Student: The target is a RelE/ParE family toxin from a type II toxin-antitoxin system of Myxococcota, possibly just one domain of it.

Its sequence is: MKKPLRVDAEAEDEIARAIDRYEHEREGLGAEFWDELKTAMRTLEAPGPECGPVIGLPRELGVRRKLLIRFPYAIVFVEGDTFVRVISVMHGHRRPAYWNRRL

The starting binder is a nanobody: EVQLVESGGGLVQAGGSLRLSCAASGSISGALLMGWYRQAPGKQRVVVASIRKNGVTNYSNSVKGRFTISRDNAKNTVYLQMNSLKPEDTAVYYCWLRFANLSSYWGQGTQVTVSS

Structure prediction before any mutation:
Amino acid sequence: MKKPLRVDAEAEDEIARAIDRYEHEREGLGAEFWDELKTAMRTLEAPGPECGPVIGLPRELGVRRKLLIRFPYAIVFVEGDTFVRVISVMHGHRRPAYWNRRL
Amino acid sequence: EVQLVESGGGLVQAGGSLRLSCAASGSISGALLMGWYRQAPGKQRVVVASIRKNGVTNYSNSVKGRFTISRDNAKNTVYLQMNSLKPEDTAVYYCWLRFANLSSYWGQGTQVTVSS
Repeated sequence: MKKPLRVDAEAEDEIARAIDRYEHEREGLGAEFWDELKTAMRTLEAPGPECGPVIGLPRELGVRRKLLIRFPYAIVFVEGDTFVRVISVMHGHRRPAYWNRRL
Repeated sequence: EVQLVESGGGLVQAGGSLRLSCAASGSISGALLMGWYRQAPGKQRVVVASIRKNGVTNYSNSVKGRFTISRDNAKNTVYLQMNSLKPEDTAVYYCWLRFANLSSYWGQGTQVTVSS
């Protein structure tokens, strides 16, 4: 069953900051980041088993994450009864396969 | 859709100032990110300044301290105040917006020419 997303204001600004940073690095790179982020966020309307817990938080809080593939970012979310809440879009370096391929 | 019209370009001597305006045909209050690119003849288009929805600004190193981006949501306008202009600032300047619904809008550009 699909649930709508609700994106916290802080997560919205984290998205804008990432887009801005990538656009300042290379024109169009922010658009590429946004395209992947959008695709990943749409999967969160029915999150699958690939969305593991956030390390360092109690599992009973229900805080999970979805990792982007091309960019070292994670979407941090909680699945509620009627909607999925996106809490953060955070930069991460804990997945060596992601950032090792960047180099 | 939203249309963007840049104005305020022109010919100015080195050391001078110009203020660019980008008037939007619709509300900019929902824009996640707004900014200015410039393109000199034969060169790649590069970002010079940006401003986020929460008002935080970012500048390229080549213009930091000389240029100031701002927005006026009531007038649906983005500004670029350019001070201490140099010949290497000569370019076509484009404004742009990005909204959370993935729409992006670009202006037609305004020419800035800085003579020595």

Where does it sit?

Tutor: On a mostly helical, highly charged surface, including the target's Glu12 to His24 stretch, Trp34 and Lys38. Every structure and binding effect here is a computer prediction, not a measurement. Numbering runs sequentially along each chain, without an antibody scheme. Each variant is compared with the parent, the best design up to that point.

Student: True or false: p.Arg52Ile strengthens binding.

Tutor: False; predicted binding gets far weaker. In the parent, Arg52 of the binder's CDR2 forms a salt bridge with target Asp13 and rests against Ala16 and Arg17, despite sharing the latter's charge. The variant has no reliable placement on the target. Isoleucine loses the charge and branches near the backbone, and either could matter.

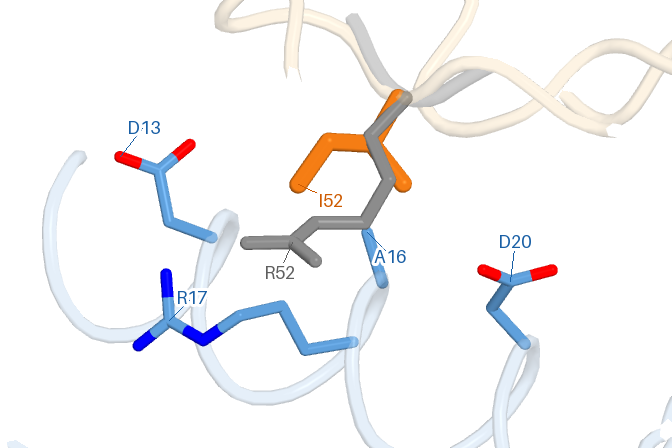
The p.Arg52Ile replacement near target Asp13, Ala16, Arg17 and Asp20, with the old side chain gray, the new one orange and target residues blue, as in all close-ups. Dashes in these pictures mark polar contacts in a single prediction; the discussion ignores those that don't recur across predictions.

Student: Does p.Leu32Lys represent an improvement?

Tutor: No, a large predicted regression, with no trustworthy pose. Leu32, in CDR1, makes a nonpolar contact with target Ala16. Acidic residues lie nearby, but burying a lysine is costly unless its charge finds a well-placed partner, which may not happen here.

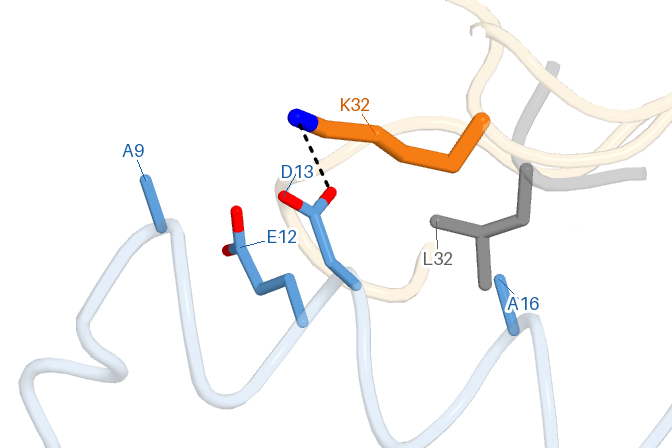
The p.Leu32Lys replacement near target Ala9, Glu12, Asp13 and Ala16.

Student: What's the verdict on p.Asn58Arg + p.Ser104Ala?

Tutor: Favourable: predicted binding improves, and this becomes the parent. In CDR2, Asn58 touches only target Asp20, whereas the longer arginine lies against Asp20, Arg21 and His24. The wider contact plausibly offsets the like charge of Arg21. CDR3 position 104 makes no consistent target contact as serine or alanine. That points toward Arg58, but the pair doesn't separate their effects.

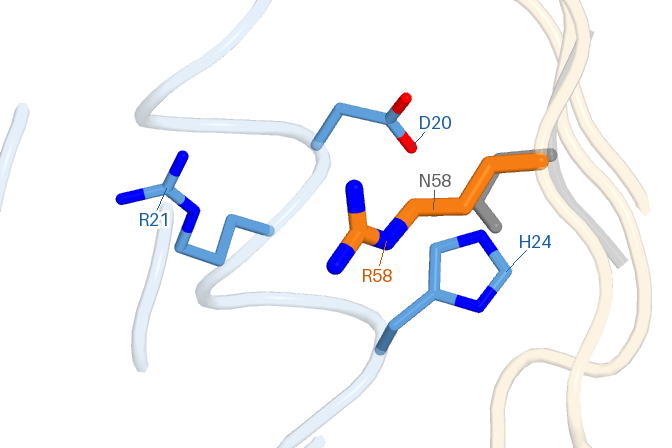
The p.Asn58Arg replacement near target Asp20, Arg21 and His24.

Student: Does p.Leu33Phe make a better or a worse binder?

Tutor: A much worse one, by prediction. Leu33 of CDR1 nestles against target Ile19 and Asp20. With phenylalanine, no dependable complex emerges. It is still hydrophobic, so I suspect its rigid ring fits this space poorly.

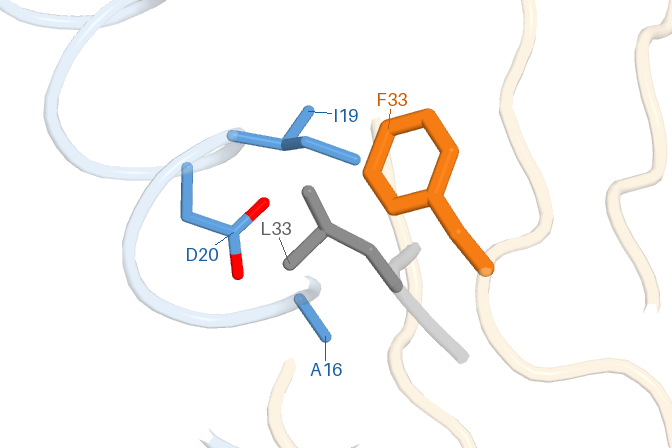
The p.Leu33Phe replacement near target Ala16, Ile19 and Asp20.

Student: Describe how p.Leu33Tyr + p.Ser50Gly binds compared with the parent.

Tutor: It is predicted to bind far more weakly, and its position is uncertain. Tyrosine puts another ring where Leu33 meets target Ile19. Glycine removes the hydroxyl through which Ser50, in CDR2, hydrogen-bonds to target Asp20 and His24. Either replacement could be responsible.

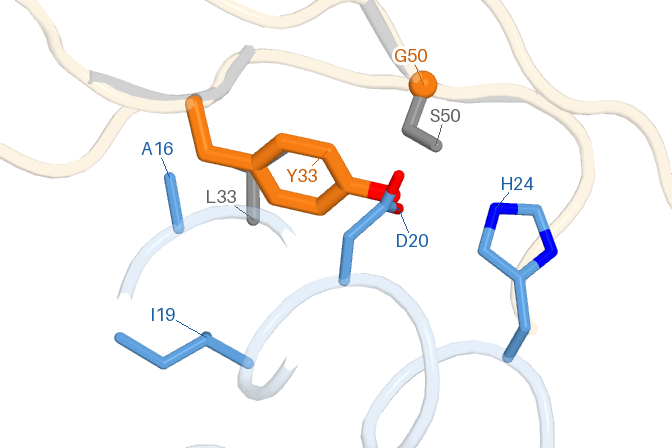
The p.Leu33Tyr + p.Ser50Gly variant laid onto the parent's pose, near target Ala16, Ile19, Asp20 and His24.

Student: Does p.Leu33Phe + p.Ser50Arg give the target a stronger partner?

Tutor: No, a far weaker one in the predictions, without a credible pose. Arginine could in principle pair with target Asp20, but it is much larger than the serine bonded there. Phe33 already does badly alone, so we learn only that Arg50 doesn't rescue it.

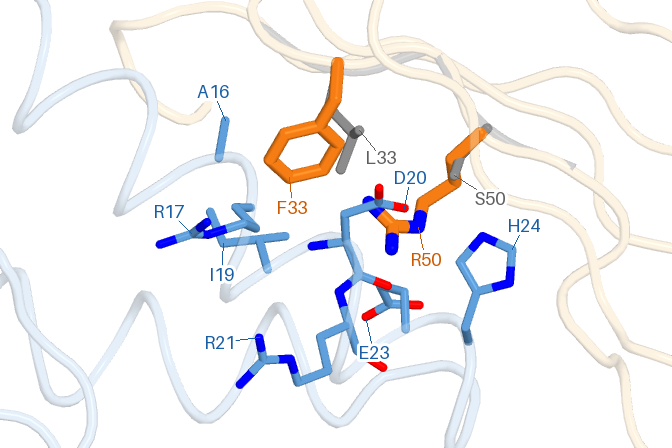
The p.Leu33Phe + p.Ser50Arg variant laid onto the parent's pose, near target residues including Ile19, Asp20 and His24.

Student: True or false: p.Arg52Lys strengthens binding.

Tutor: False; modelled binding falls sharply, and no clear pose remains. Lysine keeps the charge that pairs with target Asp13, so charge alone seems insufficient. Arginine's longer reach and flat guanidinium group may better combine that salt bridge with packing along Ala16 and Arg17.

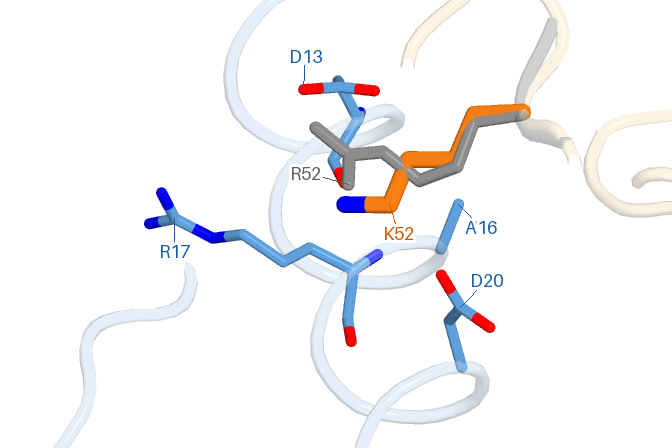
The p.Arg52Lys variant laid onto the parent's pose, near target Asp13, Ala16, Arg17 and Asp20.

Student: Is p.Arg52Leu + p.Arg58Asn an improvement?

Tutor: No, a predicted regression, though it keeps a pose. Leu52 lies against target Ala16, Arg17 and Asp20 but cannot form the Asp13 salt bridge. Asn58 hydrogen-bonds to Asp20 and touches His24, giving up Arg21. Elsewhere, binder Leu33 gains contact with Ala16, while Leu32 loses its contact with Glu12 and Asn54 its hydrogen bond to Asp13.

The blame can't be divided between the replacements. Still, docking evidently doesn't require a charge at 52, so shape may explain why leucine holds a pose where isoleucine doesn't.

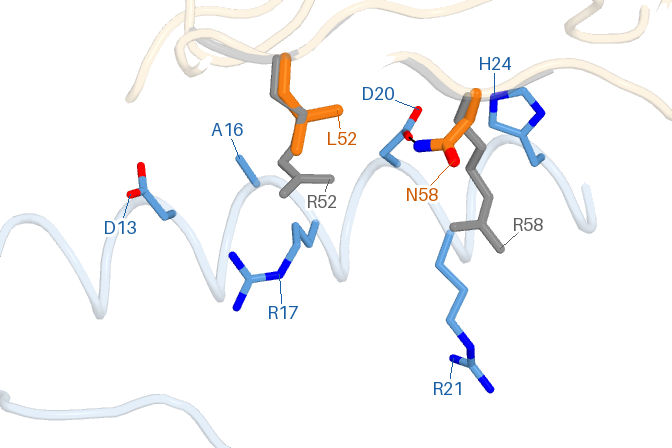
The p.Arg52Leu + p.Arg58Asn replacements near target Asp13, Ala16, Arg17, Asp20, Arg21 and His24.

Student: And the verdict on p.Leu32His + p.Arg58Asn?

Tutor: Unfavourable, with far weaker predicted binding and no settled placement. In this parent, Leu32 leans on target Glu12, and Arg58 spans Asp20, Arg21 and His24. Other designs dock with Asn58, which casts suspicion on the polar histidine ring, although it isn't tested alone.

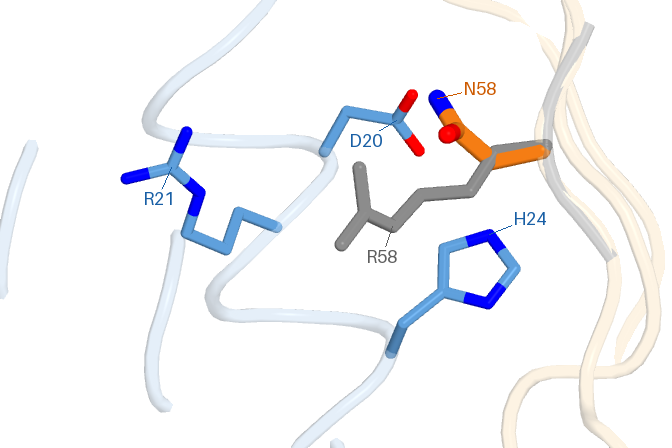
The variant's p.Arg58Asn replacement laid onto the parent's pose, near target Asp20, Arg21 and His24.

Student: Is the binder better or worse with p.Ala100Gly?

Tutor: Worse, as modelled. Ala100, in CDR3, only grazes target Glu12 and Trp34, and glycine keeps just the faint Trp34 contact. So small a change hardly explains the result. Glycine may loosen the loop, making it costlier to hold in its binding shape.

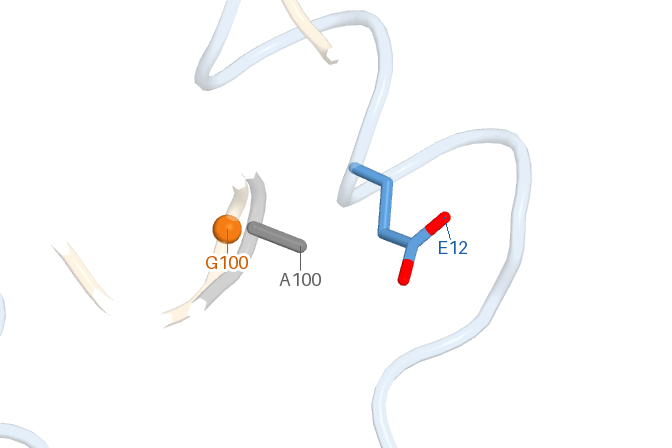
The p.Ala100Gly replacement near target Glu12.

Student: How does p.Ser50His bind relative to the parent?

Tutor: Far more weakly, the prediction says, with no convincing pose. Histidine can form hydrogen bonds too, but its ring probably can't fit where serine's small hydroxyl reaches target Asp20 and His24.

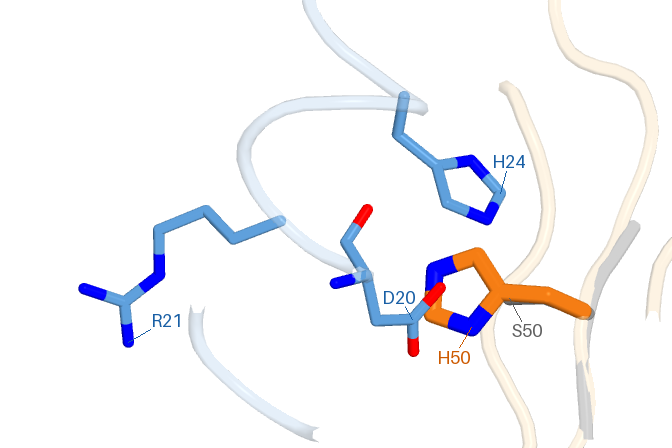
The p.Ser50His variant laid onto the parent's pose, near target Asp20, Arg21 and His24.

Student: Does p.Leu33Asn make a stronger partner?

Tutor: No, it is expected to be much weaker, and it lacks a reliable pose. Asparagine is close to leucine in size, but offers a polar amide to the greasy target Ile19. Taken with the aromatic variants, this suggests position 33 needs both moderate size and nonpolar character.

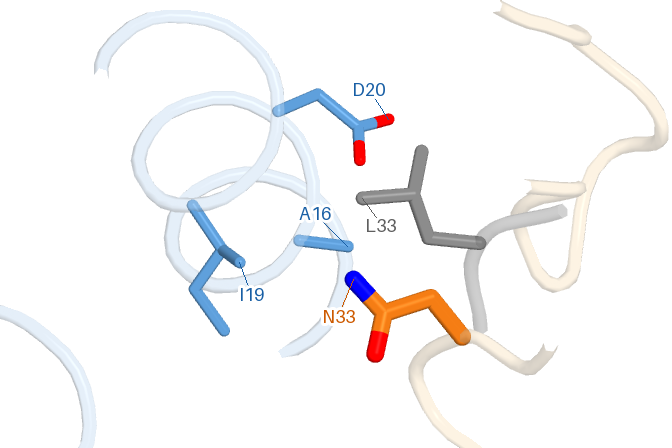
The p.Leu33Asn replacement near target Ala16, Ile19 and Asp20.

Student: True or false: p.Leu32Arg + p.Asn54Lys strengthens binding.

Tutor: False; computed binding is far weaker, and the docking is unresolved. The parent's Leu32 rests on target Glu12, and Asn54, in CDR2, hydrogen-bonds to Asp13. Positive charges might seem to suit those acids, but salt bridges need suitable geometry too. Neither replacement is isolated, though every variant with a polar residue at 32 has fared badly.

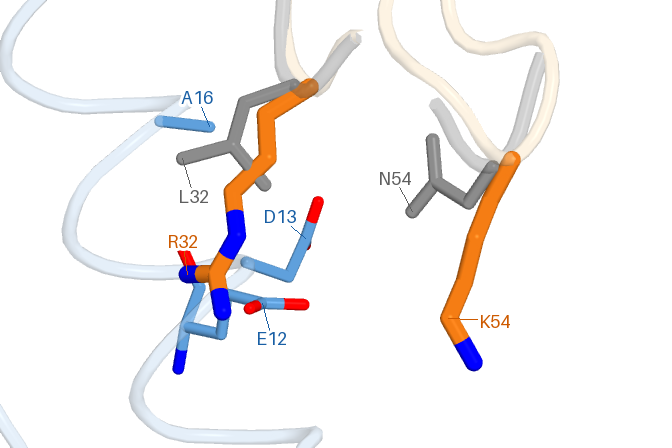
The p.Leu32Arg + p.Asn54Lys variant laid onto the parent's pose, near target Glu12, Asp13 and Ala16.

Student: Does p.Tyr59Leu improve on the parent?

Tutor: No; predicted binding is about the same, so the parent stays. Either residue at this CDR2 position just brushes target His24, suggesting it contributes little. Binder Leu102 also loses contact with target Lys38, with no evident net cost.

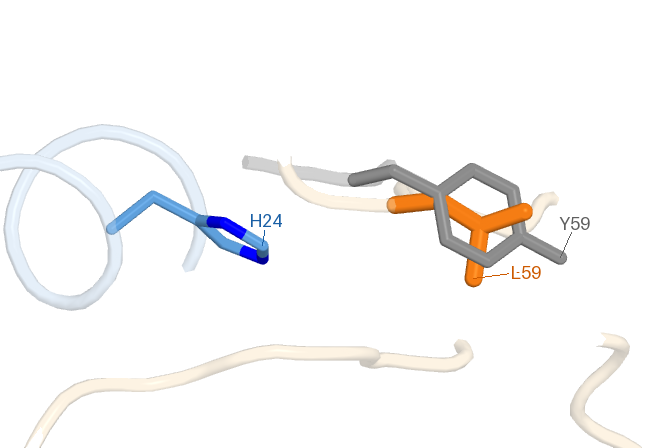
The p.Tyr59Leu replacement near target His24.

Student: What's the verdict on p.Ser50Arg alone?

Tutor: Unfavourable: predicted binding drops steeply, and no pose can be trusted. So Arg50 is damaging even without Phe33. As with histidine, crowding and the loss of serine's hydrogen bonds to target Asp20 and His24 probably outweigh any new attraction.

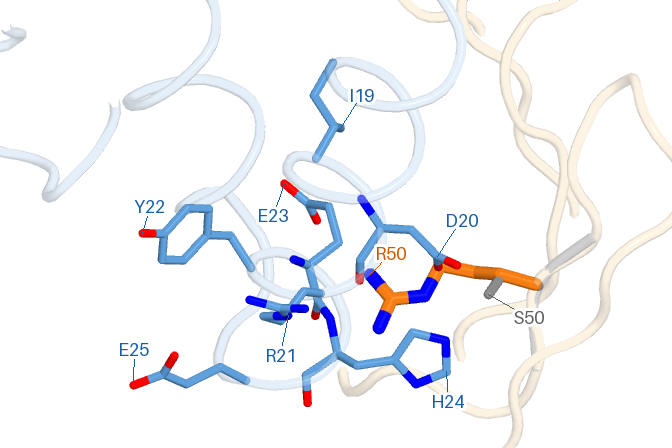
The p.Ser50Arg variant laid onto the parent's pose, near target Ile19 through Glu25.

Student: Does p.Leu102Phe give a better or a worse binder?

Tutor: A better one, by prediction, and it becomes the parent. Both side chains at this CDR3 position lie against target Trp34 and Lys38. The partners are unchanged, but an aromatic ring may cover the tryptophan and the lysine's hydrocarbon stem more fully. The gain comes despite binder framework residue Arg45 losing contact with target Glu27.

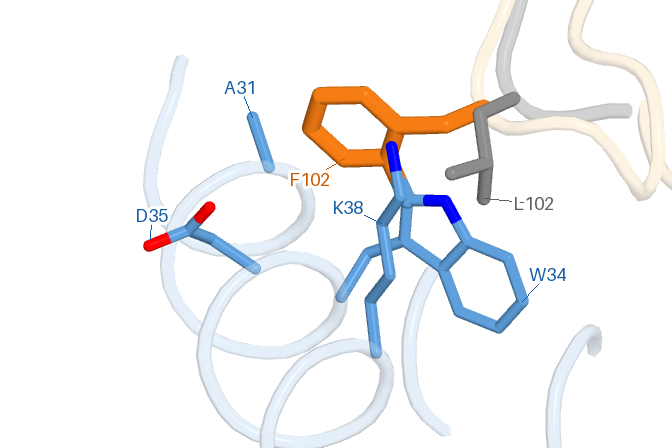
The p.Leu102Phe replacement near target Ala31, Trp34, Asp35 and Lys38.

Student: Describe how p.Lys53Arg binds compared with that parent.

Tutor: It is predicted to bind more tightly, and it is kept. Lys53, in CDR2, forms a salt bridge with target Glu12. Arginine bridges both Glu12 and Asp13 and hydrogen-bonds to the backbone of Ala9, probably because its guanidinium can donate hydrogen bonds in several directions. Its binder neighbours adjust: Arg52 switches its salt bridge from Asp13 to Asp20, and Asn54 loses its bond to Asp13.

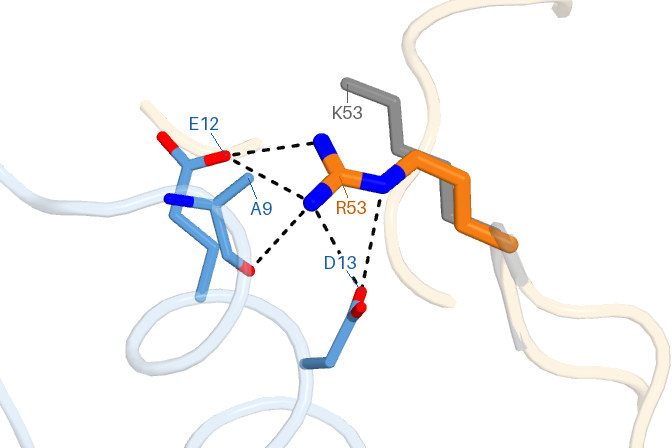
The p.Lys53Arg replacement near target Ala9, Glu12 and Asp13.

Student: Which design is best overall?

Tutor: The one carrying p.Lys53Arg + p.Asn58Arg + p.Leu102Phe + p.Ser104Ala. It is predicted to bind far better than the start, with moderate confidence in the modelled interface.

Its sequence is: EVQLVESGGGLVQAGGSLRLSCAASGSISGALLMGWYRQAPGKQRVVVASIRRNGVTRYSNSVKGRFTISRDNAKNTVYLQMNSLKPEDTAVYYCWLRFANFSAYWGQGTQVTVSS

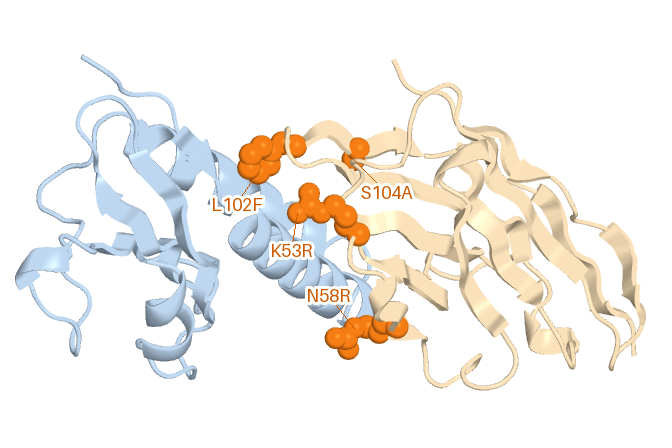
The whole final complex, with the target pale blue, the binder pale orange and side chains that differ from the start as orange spheres.

Student: So what does this target want from a binder?

Tutor: The predictions favor arginines along its acidic helix face: binder Arg53 at target Glu12 and Asp13, and Arg52 and Arg58 at Asp20, although Arg58 only ever gains as part of a pair. They favor a small hydroxyl at 50 for Asp20 and His24, and leucines at 32 and 33 against Glu12 and Ile19. At target Trp34 and Lys38 they favor an aromatic ring at 102, with binder Arg98 also resting on Trp34. The framework's Tyr37, Arg45 and Val47 complete the modelled interface around target Glu23, His24 and Glu27, but are untested.

The predictions argue against bulk at 50, rings or a polar amide at 33, positive charge at 32, substitutes for Arg52, and glycine at 100. On this acidic face, they reward a positive side chain only where it appears to have the room and reach to meet its partner.